# Side-chain recognition between a minibinder and TmcA

The target was a protein from Pseudomonadota annotated as the tRNA(Met) cytidine acetyltransferase TmcA. Its binding site combined helices and adjoining loops, with a basic patch beside a hydrophobic one.

Target sequence: MYESFYKLKDKPFRLSPSPKMFFSSHSHKRALSYLLYGVKQGDGFIVITGDVGTGKTTLVGALEAMLQGYHIVVGRIVSTQVEAEDLLRVAAAEFGLAYKSESKAVLLKSLEEFFRECAQQGKRVLLLVDEAQNLPPRSVEELRMLSNFQHNGRPSVQSFLLGQKEFRVLLRSQSFVQLRQRVIAAYHLKPLDTEETQAYIEHRLRLVGWNQDPVFAQEAFPLIHRITQGVPRKINMLCDRILLFGCLEEKHLINVEVLTAVTDDLSQEDLLMTTDDQSAREVKEDARVLPLRSDLGNASEEGRIAVLETSLETLGSMVKRELSMLRNVILDTQKSRSKTDPVPMETRLQKVQAGAEKE

Starting minibinder, 79 residues: SKLEEIKELQKQLYKLLDRIMANGAKPTEEDKKEFERLQKKYPEFMDPNYWKNPENYVDEELSEDVIDLLLILYFLFYF

Co-folded model of the target and the binder:
């Protein structure tokens, strides 16, 4: 409908996750870097949290696409699948193993054998656990059991945990102590800032052949950011309705008037929680967001989440150092192809030059 | 200036990543040639050792973005 009006090849703001629609925000690049770092390490847990609609699913899709062609078998579990079942049973089903009437001991043995077979083929297994905030305590123990599987002294399976911000609170709980000790990085996805919101909208439009129709007024983008708080899912919902409204009203300019009309309609339908009202909604949202500040001084669960966020900043400094390590790993892979050699190629050339000078 | 060169590098690395990801995270030979061209054009900043020194972080957000782009692109081309 509006596609024909604006001469677009497809709908630009679909809510379905798509790796093709991946937008490389600063926060998503940082999260992806931590996930790839975890893949390179091959041991330990990586935790990514993000509010609903911040693009965790798209991030997972991007990771899976990047890992194609590698010797990594990827299994994906959503915690809503484990609410009625054991995590081991869901994992067995994901890898195509017998699962329905098997005991926990049989499931563990089958998974261990599968991971061993993968390891014998030179493959690693990566388990992506989404919606981790919904993990029951029994599943924490099952994840711990899986993390102990080894082949030739190396872990045969690695797990990444993705969830909403509530998972940070669970990580601080007594049920998660042993899991928390194995976490090597934790990162919280941030929503888009105003510049990134504009770039995201234009990126999506260009992917479907947008030729500046409709035109977005420059003042439209800060307002869209204010309404959506930079959350990609909310941006998609709002912009889809903007294009529909614009088509029905035959608008070629998206300005404040269009946005006001669309947001009024959406507020009556209760589809968006706007933040532009200076009334009780903003006070309520601020109070709900800020209880963590009031509890930080009491060594509360929220205080432990703040420590994880501080550790994430420290780990950012370590990522700076890990770029040098990544370069060395590339060089070591080349040396492994010549692994009977006692010295690396660069070192060998240096020693030959020094030895020739002595000779 | 170094800041202007790093900003320009960030833009070109971002464009390269965006192109690769639009192709299902499958770099082409042209993508590899473009990465190598950037390595020749910006040898100091494309060297991970440059970023080991915190004093080189004139703009922390820009520097973090370059580091992340390099890590992701190195993974795509070499791992």

The binder's fourth helix ran across both patches, from target His26, Lys29 and Arg30 to Leu36, Met66 and Tyr70, while its first helix lay near target Ser24 and Ala62. All complexes were computed, so the structures and binding outcomes are predictions rather than measurements. Each mutant was compared with its parent, the best design up to that point.

## The fourth helix and its surroundings

Asp68Phe with Tyr74Phe was predicted to impair binding severely. In the parent, binder Asp68 formed a salt bridge with target Arg30 and a hydrogen bond to Ser33, while binder Tyr74 rested against target Leu326 and Ile330. The mutant could not be placed reliably on the target. A phenyl ring can make neither of the aspartate's polar bonds, which may have mattered more than the lost tyrosine hydroxyl.

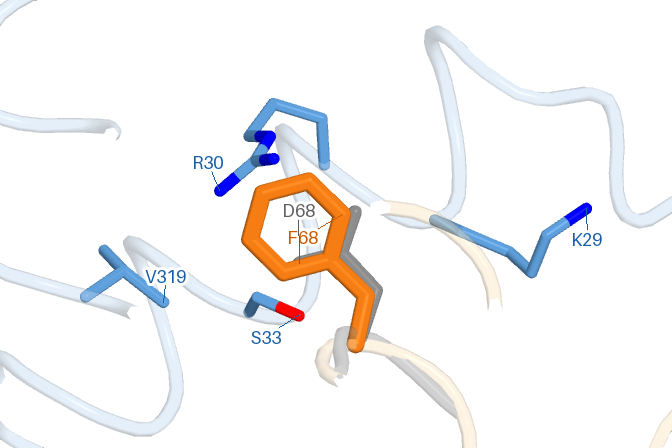
Asp68Phe is overlaid on the parent's pose near target Lys29, Arg30 and Ser33, with the old side chain gray, the new one orange and target residues blue. Only one of the repeated predictions is pictured each time, with dashes for its possible hydrogen bonds; the discussion ignores those that don't recur across predictions.

Pairing Asp65Glu with Phe75Ile was also predicted to impair binding greatly. Binder Asp65 had hydrogen-bonded to target His26 and paired with Lys29, and binder Phe75 had nestled among target Leu36, Val39, Leu67 and Tyr70. No dependable model of the new contacts emerged. Glutamate keeps the charge but extends its reach, and isoleucine is hydrophobic but lacks the broad ring, so either could have spoiled the fit.

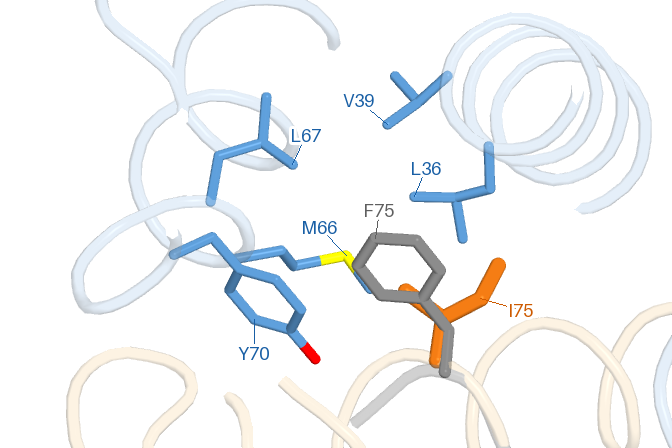
Phe75Ile is superimposed on the parent's pose among target Leu36, Val39, Met66, Leu67 and Tyr70.

For Asp68Gln with Phe75Val, the prediction was a large loss of binding. The mutant's position was uncertain, but both patches stood to suffer: neutral glutamine cannot form a salt bridge with target Arg30, and valine would cover much less of the surface around target Leu36.

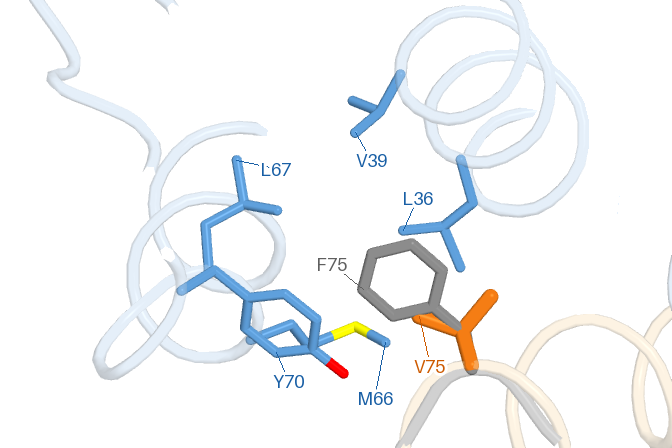
Phe75Val appears in the parent's pose beside target Leu36, Val39 and Tyr70.

The mutant carrying Asn49Tyr and Tyr78Phe was predicted to bind far less well. Binder Asn49, in the third helix, had only grazed target Arg327, and binder Tyr78, in the fourth, had no consistent partner on the target. The new complex was poorly defined, and these sparse contacts did not explain the result.

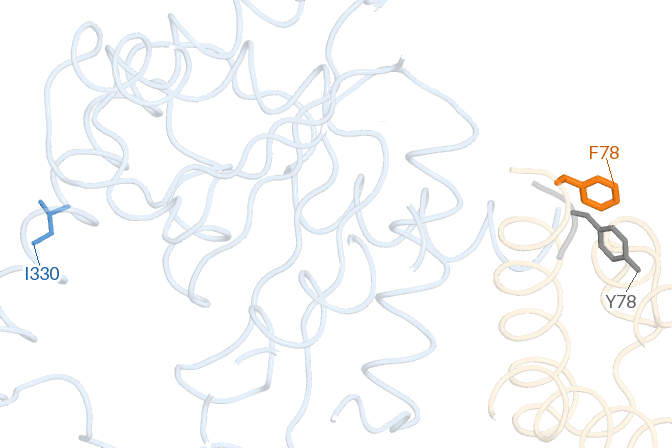
Tyr78Phe is shown with target Ile330.

Asp68Phe combined with Phe79Tyr was predicted to impair binding sharply. The binder's terminal Phe79 had touched target Lys40 and Tyr70, with a backbone hydrogen bond to the latter. No trustworthy arrangement was found for the mutant. Every mutant lacking Asp68 fared badly, which suggested a need for its charge, although it was never replaced alone.

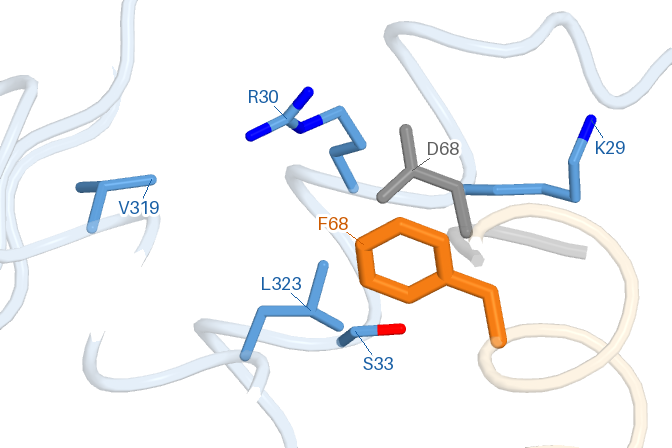
Asp68Phe is drawn with target Lys29, Arg30, Ser33, Val319 and Leu323.

Leu69Tyr and Phe75Arg together brought a steep fall in predicted binding. Binder Leu69 had lain against target Lys29, and the model left the partners of both new residues unresolved. Arginine would bring a charge into the largely nonpolar surroundings of Phe75, probably at a desolvation cost, and the bulkier tyrosine may have added strain.

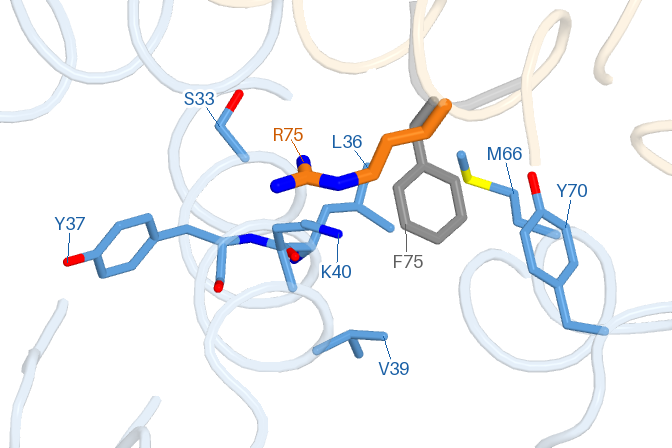
Phe75Arg is laid onto the parent's pose near target Leu36, Val39, Lys40 and Tyr70.

Predicted binding was badly impaired by Ile67Trp with Leu70Val. Binder Ile67 had contacted target Leu323, whereas Leu70, on the same binder helix, made no lasting target contact. The mutant had no well-defined placement. The large indole may have crowded the interface, or the smaller valine may have loosened the binder's own packing.

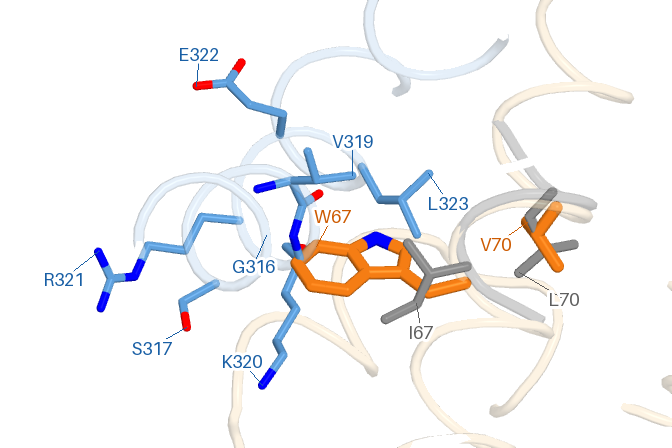
Ile67Trp and Leu70Val are overlaid on the parent's pose beside target Val319, Lys320 and Leu323.

## The surface around target Lys29 and Met66

Leu17Ala with Asn49His was predicted to impair binding heavily. Binder Leu17, in the first helix, had merely brushed target Ser24, as binder Asn49 had target Arg327, and the mutant could not be positioned with confidence. Such light contacts did not account for the loss, though shortening the leucine could have weakened packing within the binder.

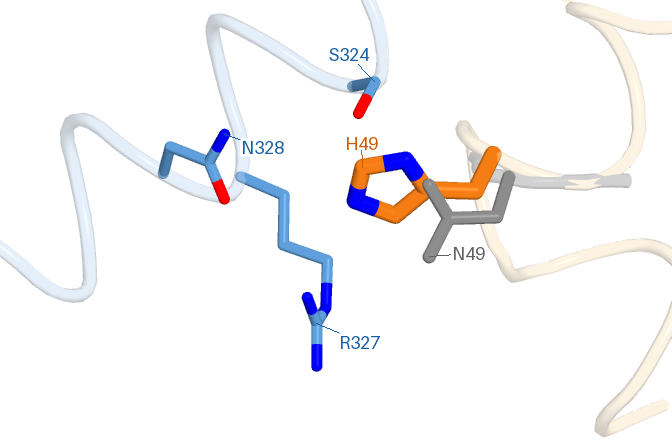
Asn49His is superimposed on the parent's pose near target Ser324, Arg327 and Asn328.

With Leu69Phe and Leu76Lys, binding was again predicted to be far weaker. The binder adopted a different pose, in which Phe69 still touched target Lys29. Binder Lys76 lay against target Met66, as the leucine had, and added a hydrogen bond to its backbone. That bond may have been poor compensation for a charge beside a hydrophobic surface, or for the extra bulk at position 69.

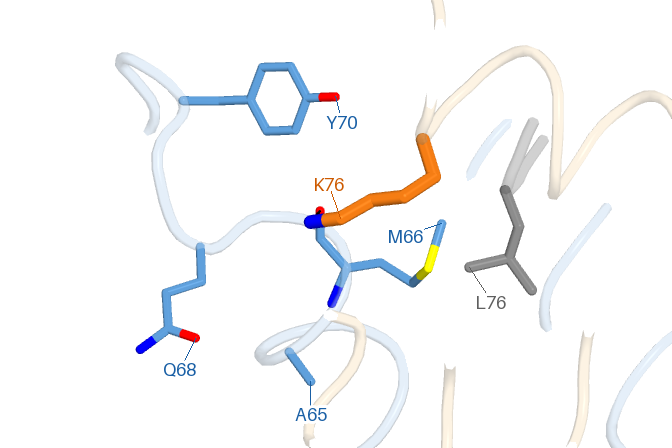
Leu76Lys is shown among target Ala65, Met66, Gln68 and Tyr70.

The pair Leu69Gln and Leu70Ile was predicted to impair binding strongly. Of these binder leucines, only Leu69 had steadily met the target, at Lys29, and the new contacts remained uncertain. Polar glutamine may suit the lysine's hydrocarbon stem less well, while β-branched isoleucine is less favorable than leucine in a helix.

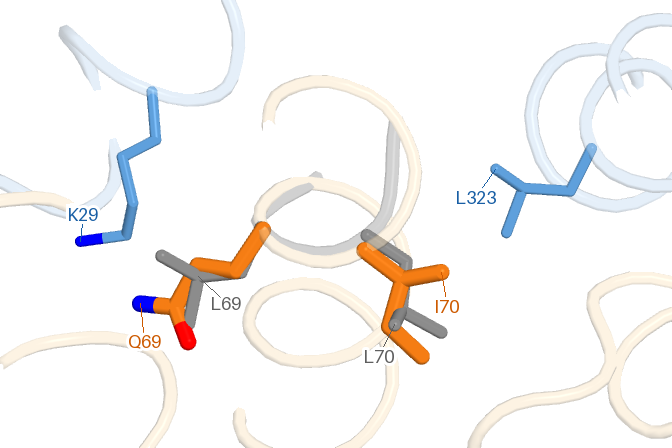
Leu69Gln and Leu70Ile appear in the parent's pose with target Lys29 and Leu323.

A major loss of binding was predicted for Trp51Tyr with Leu76Ser. Binder Trp51, in the third helix, had no regular target contact, while binder Leu76 had covered part of target Met66. The mutant gave no reliable pose. Small, polar serine would be expected to surrender that hydrophobic contact, although shrinking the tryptophan might also have disturbed the fold.

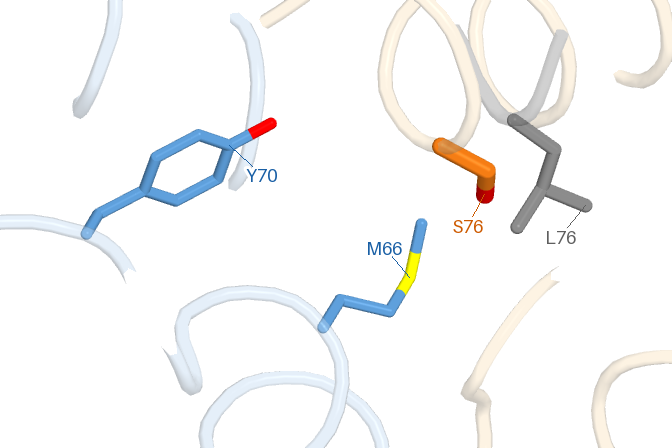
Leu76Ser is drawn beside target Met66 and Tyr70.

Met21Phe with Tyr57Gln was predicted to impair binding severely. Met21, in the binder's first helix, had fitted against target Ala62 and Met66, and Tyr57 occupied a binder loop with no persistent target contact. The mutant's orientation was unresolved. A rigid ring may fit poorly where flexible methionine could adapt, but the loop replacement could have contributed.

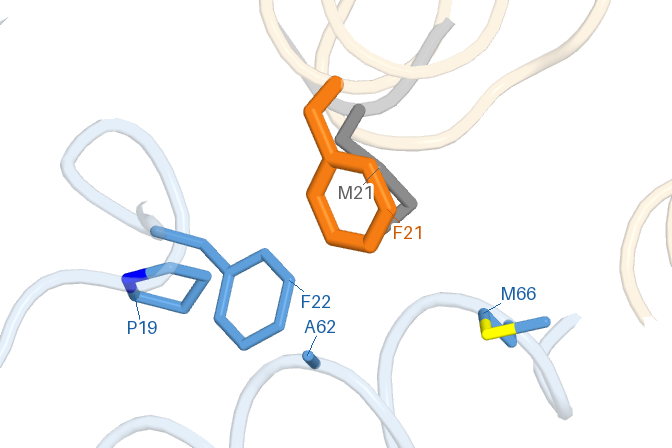
Met21Phe is laid onto the parent's pose among target Pro19, Phe22, Ala62 and Met66.

## The target loops at Ser24 and Tyr70

Tyr14His with Phe79Leu was predicted to improve binding, and this mutant became the parent. Tyr14, in the binder's first helix, had simply leaned on target Ser24. In a shifted pose, His14 touched target Phe23 as well and hydrogen-bonded to the side chain and backbone of Ser24. Binder Leu79 gave up the contact with target Lys40 but kept the backbone hydrogen bond to Tyr70. Elsewhere, binder Leu17 reached target Lys29, and binder Asp18 gained a hydrogen bond to target Ser24. Better seating of the first helix was a plausible cause, though neither replacement could be credited alone.

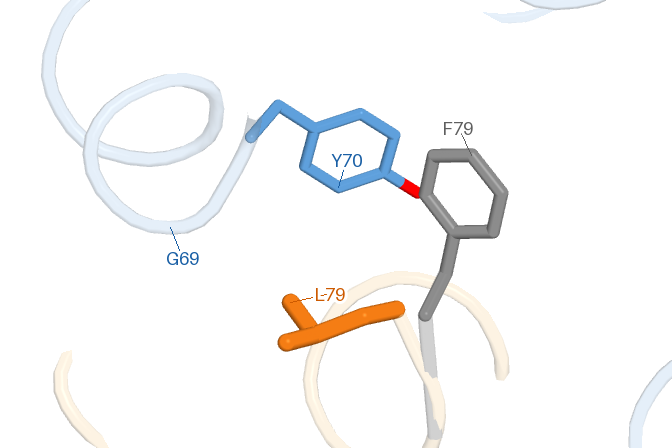
Phe79Leu is shown near target Gly69 and Tyr70, with the old binder overlaid on the new pose.

His14Ser with Tyr57Val was predicted to improve binding further, and both replacements were carried forward. Binder Ser14 only skimmed target Ser24 and Lys29, so the histidine's hydrogen bonds appeared dispensable. Val57, like the tyrosine before it, had no stable target contact. The pose shifted again: binder Asp68 settled against target Ser33, and binder Glu61 no longer lay close to the like charge of target Asp193. The gain may have come from this repositioning and relief of repulsion, since the new side chains offered little direct contact.

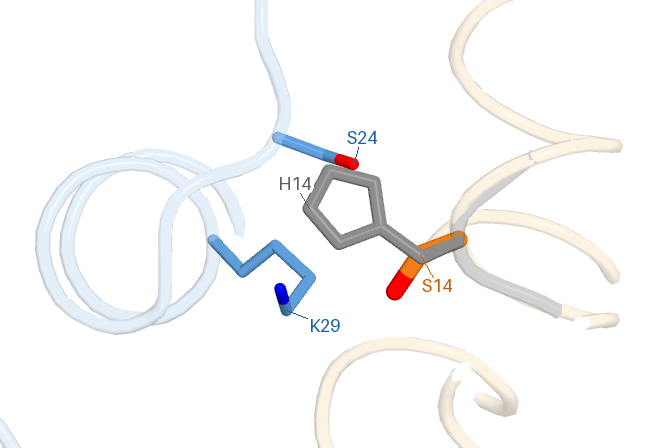
His14Ser is shown beside target Ser24 and Lys29, with the old binder superimposed on the new pose.

Gln10Glu with Leu79Phe left predicted binding essentially unchanged, and the parent was retained. In the binder's first helix, Glu10 turned a glancing contact with target Lys29 into a salt bridge. Binder Phe79 still touched target Tyr70 but lacked the leucine's backbone hydrogen bond. A shift in pose also brought binder Leu17 against target Phe22 and binder Glu64 against target His26. Gains and losses may have cancelled, or each may have been small.

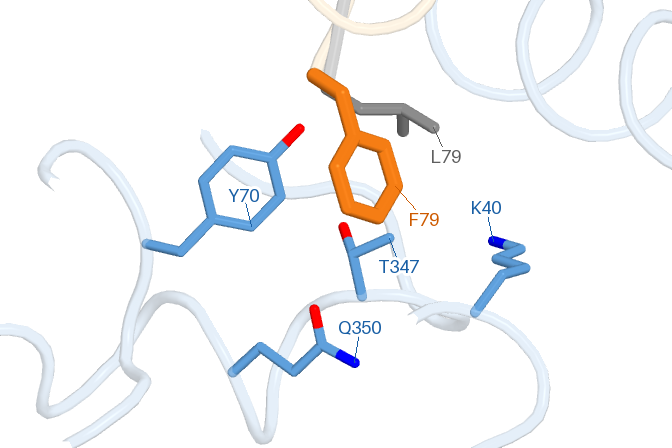
Leu79Phe is drawn near target Lys40 and Tyr70, with the old binder laid onto the new pose.

## The interface as a whole

The best design carried Tyr14Ser, Tyr57Val and Phe79Leu, and was predicted to bind far better than the starting minibinder.

Final sequence: SKLEEIKELQKQLSKLLDRIMANGAKPTEEDKKEFERLQKKYPEFMDPNYWKNPENVVDEELSEDVIDLLLILYFLFYL

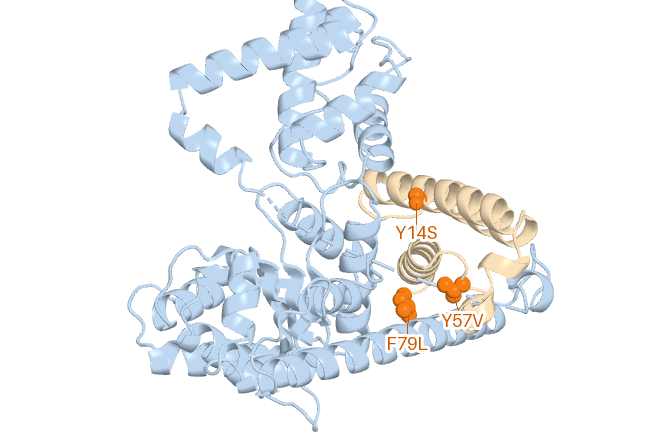
The final complex has the target in pale blue and the binder in pale orange, with side chains that differ from the start as orange spheres.

The predictions favored a fourth helix with an acidic stretch followed by a hydrophobic one. Binder Asp65 engaged target His26 and Lys29, and binder Asp68 engaged target Arg30 and Ser33. Binder Leu69, Leu71, Ile72, Phe75 and Leu76 then supplied nonpolar cover from target Lys29 to Leu36, Met66 and Tyr70, and binder Leu79 added a backbone hydrogen bond to that tyrosine. On the first helix, the favored arrangement put Leu17 against target Lys29, Asp18 in hydrogen bonds with target Ser24, and flexible Met21 against target Phe22, Ala62 and Met66. A small serine sufficed at binder position 14.

Because replacements came in pairs, the cautions for single positions remain inferences. The predictions disfavored binders that lost the charge at 68, lengthened the acid at 65, gave up the ring at 75, placed polar side chains at 69 or 76, or introduced bulky aromatics at 21, 67 or 69. They also gave no reason to treat residues with little target contact as freely replaceable, or an added hydrogen bond or salt bridge as a sure gain.